The target is a protein-tyrosine-phosphatase from Stentor coeruleus.

Target sequence: MSTSNFHQIIPGLFISDSPCASNMNFLLDKNISHILICARELKPKFPKDFNYCKLDILDTKRYNLKPHFDEAIRFIQSALNSRENVLVHCNLGISRSSSIVIAYLMDKCDMSYCKAFRHLSKLHPIANPNQGFVNQLKLFDGGRKELKKNSCVCLVM

Starting minibinder sequence: QLSKLIQEQIYGIVYKAKYLNEKYGEAAQELLDEFFNKLYEAKSDEERKKYIKKYRERFARLEKKLEKKKKKKQ

A model of the two together, with the target as the first chain:
């Protein structure tokens, strides 16, 4: 029936690919009300039915993710604070959406990059941010640690 | 957007690579990263199909190599 790439990562936070995000039955089954699109090439499929936020991210190692982190994290957190369910997706569910979910886990769940990636990968096995995104997420983790406290940098290979 | 067939074939490679990484200590991660670098550069589904076929074969060869190394060290 369905080897779908549509997975819950923490209570209320989901990740998927575009086919799953375009399936009304999947969205309704999980009570999704908020959808974060992490892909320049995608558009809201059901704009009258869900609360959309779109980040025009290209899946290239040189694309700068940093400007999107705060907006993405606020959108996700706002939905979860309201006890609403949020779906974060891109085209394949491999790189862009995974990177955004990892940034959320690091910032709001106080996980290191390595812990966030392991947590995500157990629940969403196809998660694999591109090399440029990995570097930027580790820099985000490092900058976060200086503000709170110096801590060990986790190597993920 | 990618065709459904191409998308499913990419997922197959990712699951295979993740399996090898779990079994052999991240041994397939470098090859997986190389695969995605090639997919990013591809400009048509025909090119993507060629890289999918090429890397499916490369992951199979990597698996055989890792199996042989593990048996020798046992």

Every structure here, and every gain, loss or tie in stability, is a computed estimate rather than a measurement.

## Candidate 1: position 2

The first swap is L to I at position 2, in the binder's opening loop, where leucine rests against target L92. The complex is predicted to be about as stable as before. Isoleucine only grazes target N91 and L92, so close contact here seems to matter little. The starting design remains the parent.

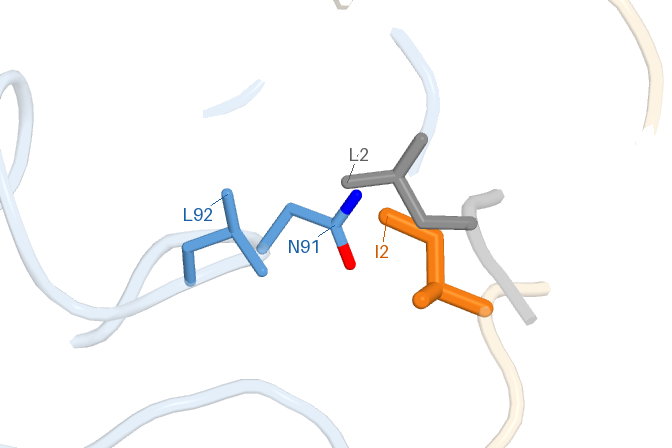
L to I at position 2 beside target N91 and L92, with the old side chain gray, the new one orange and target residues blue. Here and below, any dashes link polar atoms that lie close in one sampled model; the description keeps to bonds found in a majority of the models.

## Candidate 2: position 11

Next comes Y to N at position 11, in the binder's first helix. Tyrosine lies against target N5, L92, I94 and I126, and hydrogen-bonds to D17 and the L92 backbone. The swap is predicted to destabilize the complex and is dropped. The model cannot place this candidate reliably. Asparagine is probably too short to reach those polar partners or cover the hydrophobic ones.

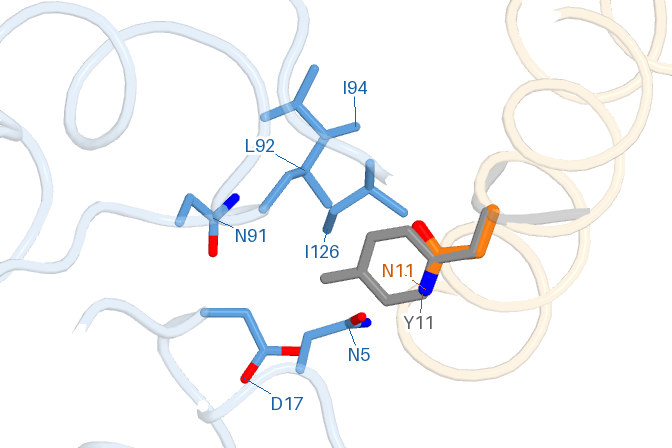
Y to N at position 11, overlaid on the parent's pose, with target N5, D17, L92, I94 and I126.

## Candidate 3: positions 11 and 37

Y to N at position 11 returns, with N to E at position 37 in the second helix. Y11 bonds to target D17 and L92, while N37 only brushes target K61. Together they are predicted to destabilize the complex, and the parent stays. The binding geometry is uncertain. Losing tyrosine could be explanation enough, so glutamate's own effect is unknown.

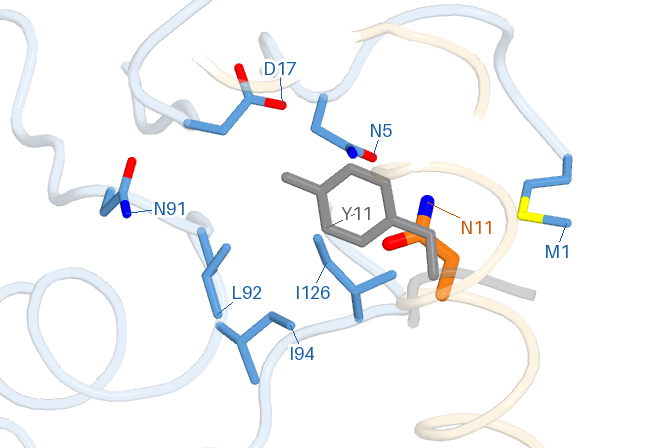
Y to N at position 11 among target N5, D17, L92, I94 and I126.

## Candidate 4: position 18

The swap is K to R at position 18, where the first-helix lysine hydrogen-bonds to the backbone of target A127. Although the charge is preserved, this is predicted to destabilize the complex, and lysine stays. No dependable pose emerges. Arginine's broad, flat tip may not fit where lysine's compact amine does.

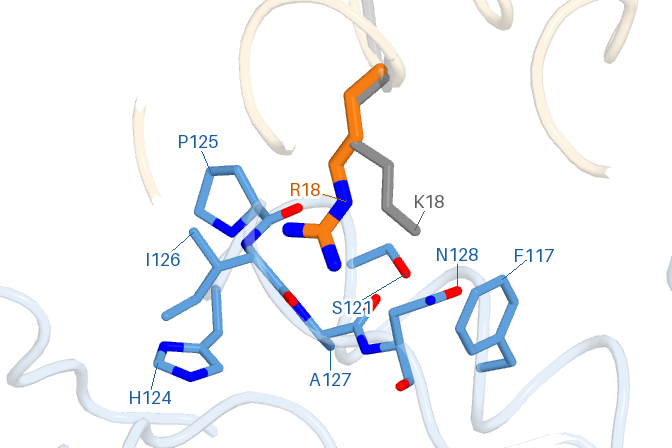
K to R at position 18, overlaid on the parent's pose, near target S121, P125 and A127.

## Candidate 5: positions 11 and 33

This candidate combines Y to L at position 11 with D to T at position 33. Y11 sits among target N5, D17, L92, I94 and I126, whereas D33, in the second helix, skims N128 and Q131. The pair is predicted to destabilize the complex and is discarded. Its placement is unclear. Leucine cannot supply tyrosine's hydrogen bonds, a plausible cause, though threonine may contribute.

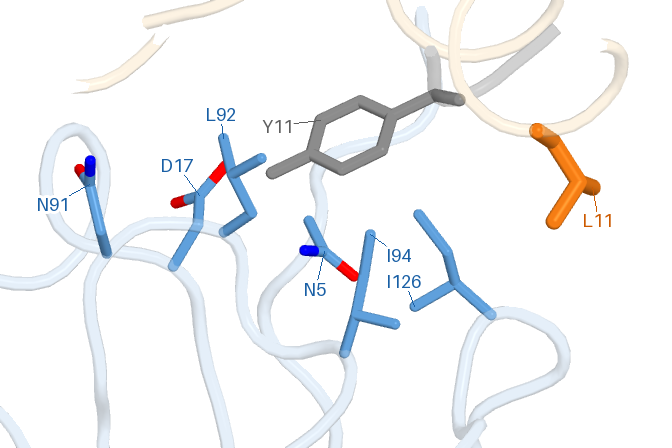
Y to L at position 11 with target N5, D17, L92, I94 and I126.

## Candidate 6: positions 10 and 11

Two neighbors change: I to L at position 10 and Y to W at position 11. I10 makes glancing contact with target I94, beside Y11 and its bonds to D17 and L92. The prediction is a destabilized complex, so neither swap is kept. The new contacts cannot be trusted. Tryptophan may be the wrong shape for tyrosine's site, but the two effects are not separated here.

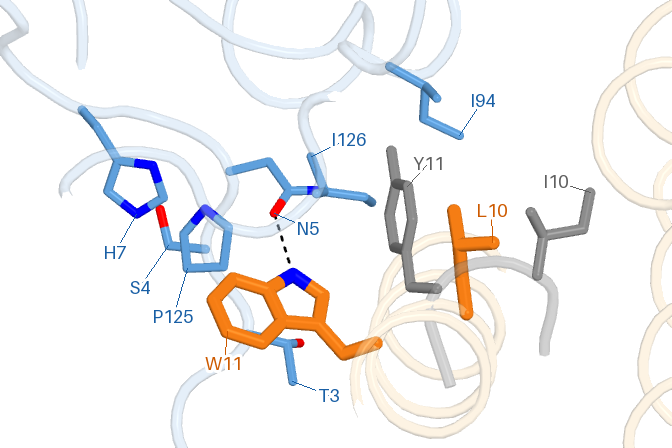
I to L at position 10 and Y to W at position 11, near target N5, I94, P125 and I126.

## Candidate 7: position 15

Here the swap is Y to W at position 15, in the first helix. This tyrosine leans on target P125 and I126 and hydrogen-bonds to N5. Tryptophan is predicted to destabilize the complex, leaving the parent unchanged. The model settles on no convincing arrangement. The larger ring may be hard to accommodate against P125 and I126.

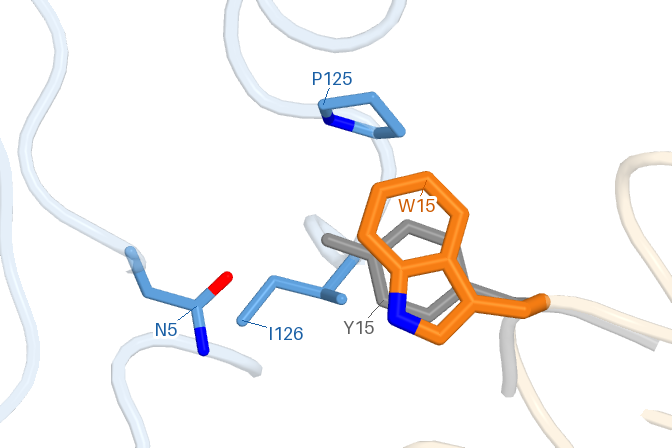
Y to W at position 15 beside target N5, P125 and I126.

## Candidate 8: positions 7 and 14

Q to Y at position 7 accompanies V to M at position 14, both in the first helix. Q7 touches target P19 and L92 and hydrogen-bonds to the N91 backbone, while V14 meets I126. The combination is predicted to destabilize the complex and is set aside. Its pose is doubtful. Both replacements are larger, so crowding is possible at either site.

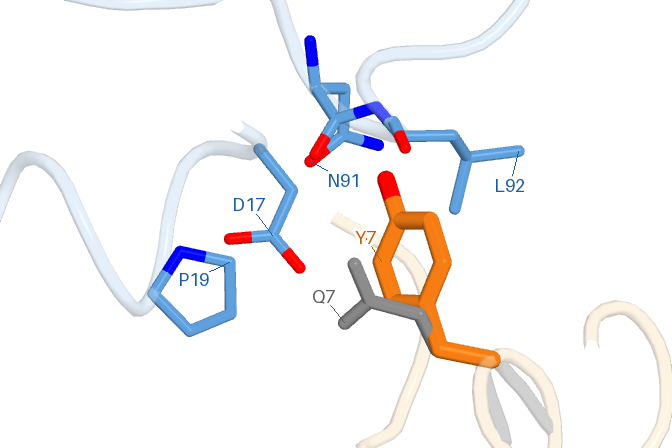
Q to Y at position 7, overlaid on the parent's pose, with target P19, N91 and L92.

## Candidate 9: positions 16 and 37

The swaps are K to F at position 16 and N to D at position 37. K16, in the first helix, has no lasting target contact, and N37 just reaches target K61. This pair is predicted to stabilize the complex and becomes the parent. D37 forms a salt bridge with K61, while F16 also lacks a steady partner. Charge pairing is the likelier explanation, although an indirect effect of phenylalanine cannot be excluded.

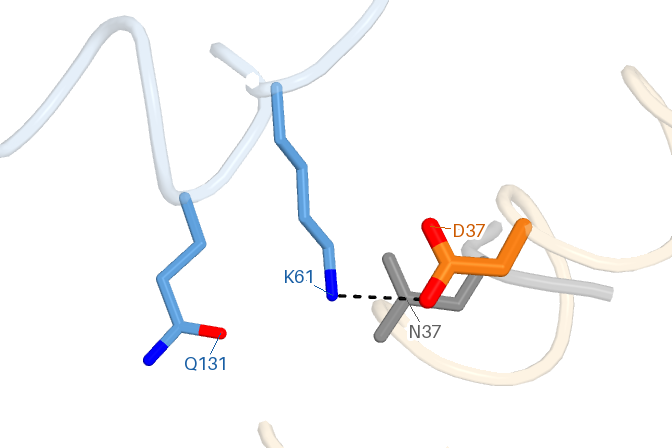
N to D at position 37 with target K61 and Q131.

## Candidate 10: position 14

V to I at position 14 enlarges a side chain that rests on target I126. It is predicted to destabilize the complex, so valine stays. Isoleucine contacts target I94 instead of I126. The extra methyl group may disturb a close fit, suggesting that size matters here as well as hydrophobicity.

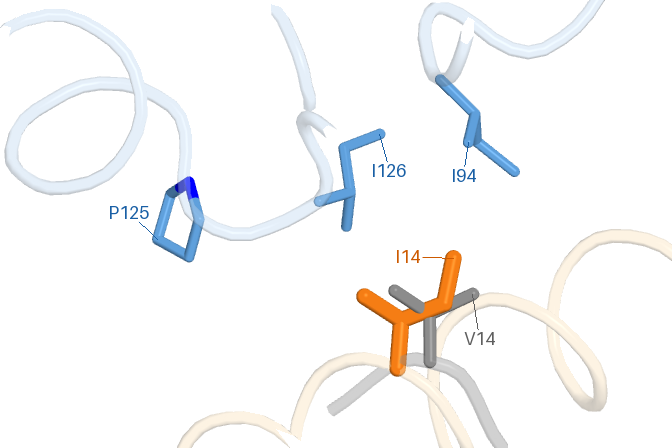
V to I at position 14 near target I94, P125 and I126.

## Candidate 11: position 32

In the second helix, L to A at position 32 trims a residue that lightly touches target N128. Predicted stability is essentially unchanged, and the parent stays. Alanine keeps that faint contact. Elsewhere, binder V14, K18 and D33 gain contact with target I94, N128 and K61, respectively, while Q29 loses its hydrogen bond to N128 and D37 its salt bridge. These changes may roughly cancel.

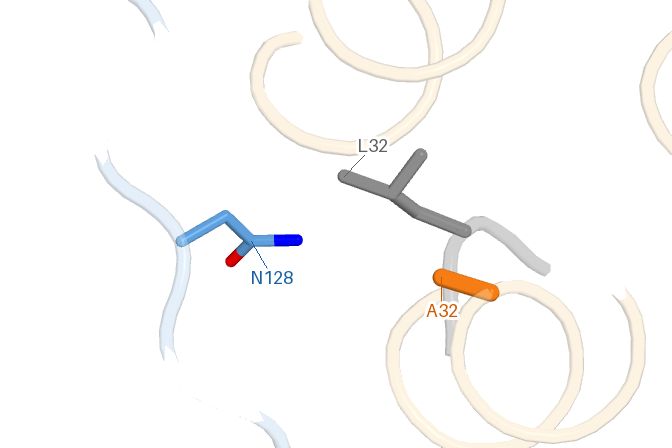
L to A at position 32 beside target N128.

## Candidate 12: position 7

The swap is Q to R at position 7. In the current parent, glutamine lies against target P19 and L92 without a steady hydrogen bond. Arginine is predicted to stabilize the complex and is carried forward. It keeps those contacts and hydrogen-bonds to both the backbone and side chain of target N91. Its long, flexible stem probably lets it cover the nonpolar surface while bringing donors to N91.

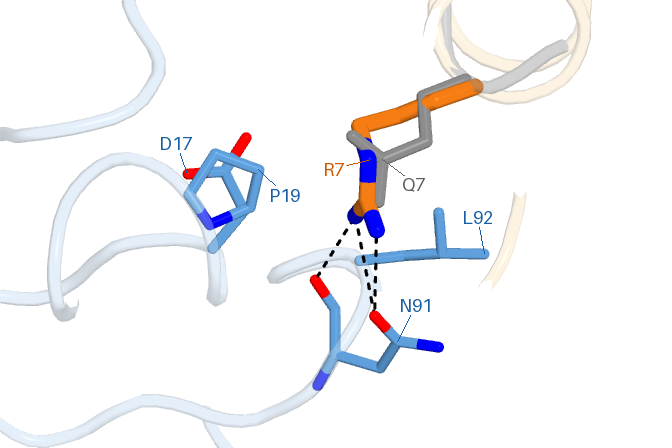
Q to R at position 7 with target P19, N91 and L92.

## Candidate 13: positions 7 and 37

R to Y at position 7 is paired with D to T at position 37. R7 bonds to target N91 and touches P19 and L92, and D37 pairs with K61. The swaps are predicted to destabilize the complex, and both are dropped. Y7 contacts P19, N91 and L92 and keeps a hydrogen bond to N91, but not to its backbone. T37 has no steady partner, and binder L2 leaves target L92. Any of these losses could contribute.

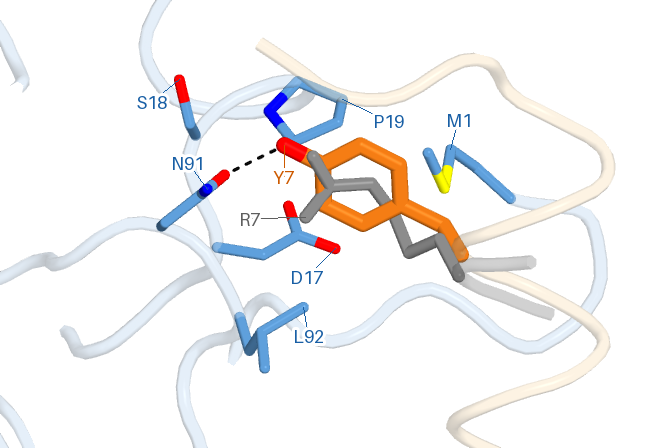
R to Y at position 7 near target P19, N91 and L92.

## Candidate 14: position 11

Y to W at position 11 now appears alone. The parent's tyrosine contacts target N5, D17, L92, I94 and I126, hydrogen-bonding to D17 and the L92 backbone. The swap is predicted to destabilize the complex severely, so Y11 stays. Tryptophan still touches N5, D17 and I126, but loses the hydrogen bonds and its contact with L92 and I94. Alongside the asparagine and leucine results, this suggests the site needs both tyrosine's ring and its hydroxyl.

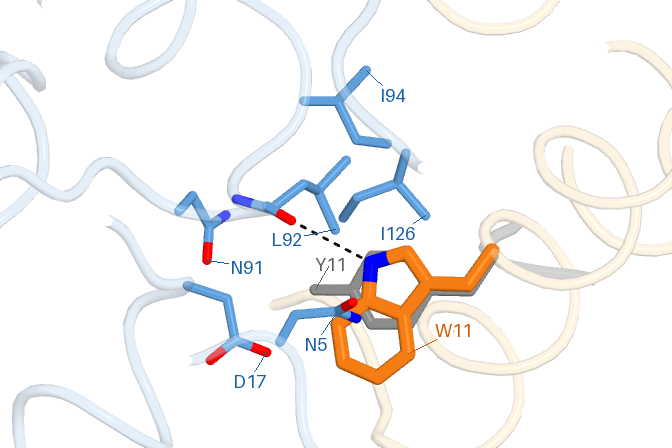
Y to W at position 11 among target N5, D17, L92, I94 and I126.

## Candidate 15: position 15

Y to L at position 15 replaces the ring that rests on target P125 and I126 and hydrogen-bonds to N5. Leucine is predicted to stabilize the complex, giving a new parent. It retains P125 and I126 but gives up the bond to N5, which is apparently dispensable. Given the tryptophan result, this patch seems to prefer a smaller aliphatic side chain to a bulky ring.

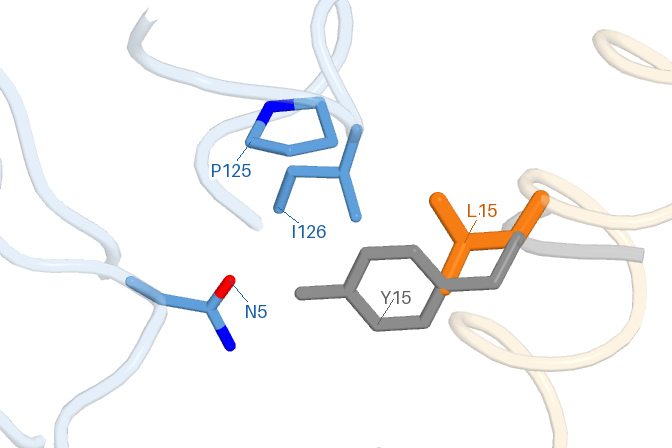
Y to L at position 15 beside target N5, P125 and I126.

## Candidate 16: position 18

K to E at position 18 reverses a charge. In this parent, lysine hydrogen-bonds to target S121 and the backbones of P125 and A127, also lying against the latter residues. A large destabilization of the complex is predicted, and the swap is discarded. No reliable pose is found. Glutamate cannot donate hydrogen bonds to backbone carbonyls and probably repels them. Since arginine also fared worse, positive charge alone seems insufficient.

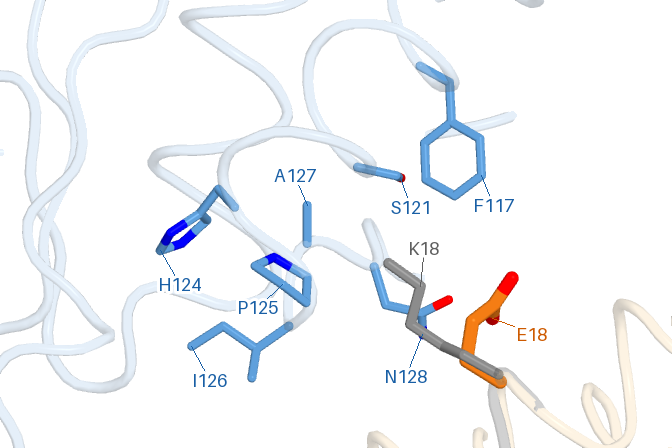
K to E at position 18, overlaid on the parent's pose, with target S121, P125 and A127.

## Candidate 17: positions 4 and 40

This candidate has K to M at position 4, in the first helix, and Y to H at position 40, in the second. K4 touches target M1, while Y40 rests against and hydrogen-bonds to target D59. Together they are predicted to stabilize the complex, and both enter the parent. Binder M4 now meets target P19, H40 keeps a hydrogen bond to D59 with less surrounding contact, and R7 loses touch with L92. Methionine may suit the nonpolar proline, and histidine the acidic D59, but neither can be credited alone.

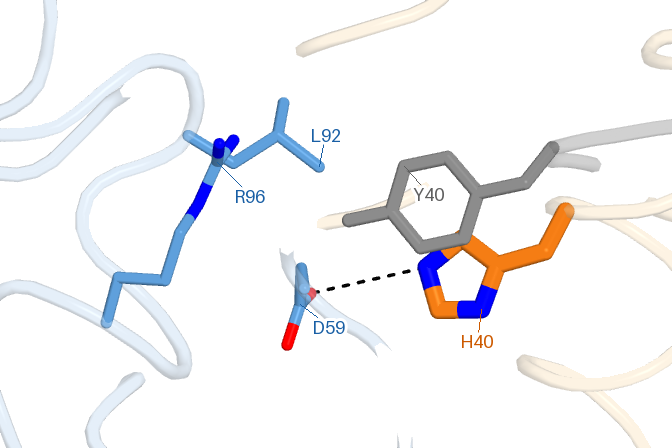
Y to H at position 40 near target D59, L92 and R96.

## Candidate 18: positions 18 and 29

K to E at position 18 is combined with Q to N at position 29. K18 bonds to target S121, P125 and A127, and Q29, in the second helix, hydrogen-bonds to N128. The pair is predicted to destabilize the complex sharply and is not kept. The model gives no trustworthy placement. The charge reversal was very costly by itself, so the effect of shortening Q29 remains unknown.

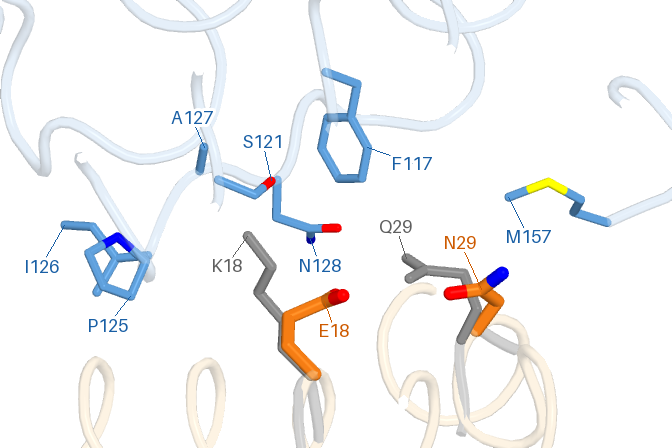
K to E at position 18 and Q to N at position 29, overlaid on the parent's pose, near target S121, P125, A127 and N128.

## The resulting design

Candidate 17 is the best overall, with a confidently modelled interface and a complex predicted to be far more stable than the starting one. It carries M4, R7, L15, F16, D37 and H40.

Final sequence: QLSMLIREQIYGIVLFAKYLNEKYGEAAQELLDEFFDKLHEAKSDEERKKYIKKYRERFARLEKKLEKKKKKKQ

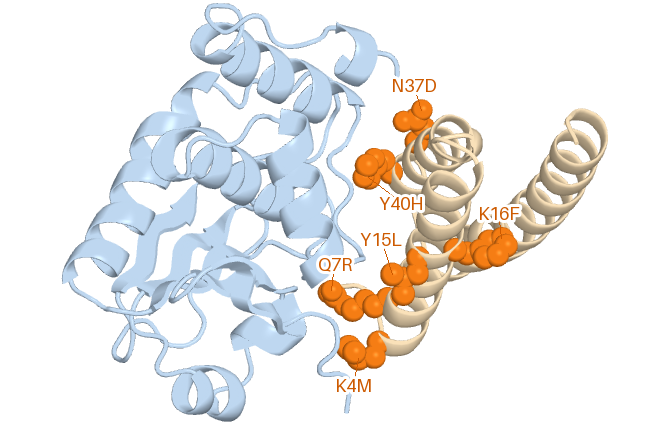
The whole final complex, with the target pale blue, the binder pale orange and side chains that differ from the start as orange spheres.

## What this target wants

The predictions favor a first helix anchored by Y11 and K18. Tyrosine covers target L92, I94 and I126 while bonding to D17 and the L92 backbone, and lysine donates hydrogen bonds to S121, P125 and A127. Between them, modest hydrophobic side chains do best: valine at 14 against I126, and leucine at 15 against P125 and I126. Position 7 favors arginine, a long donor that reaches N91.

On the second helix, the favored design pairs D37 with target K61 and H40 with D59, and places M4 from the first helix against P19. These arrived in paired swaps, so their individual value is less certain. Binder F36 against target I94 and Q29 bonding to N128 persist from the start, but neither is tested alone. Positions 2 and 32 tolerate the swaps tried.

The predictions argue against replacing Y11, putting glutamate or even arginine at 18, and adding bulk at 14 or 15.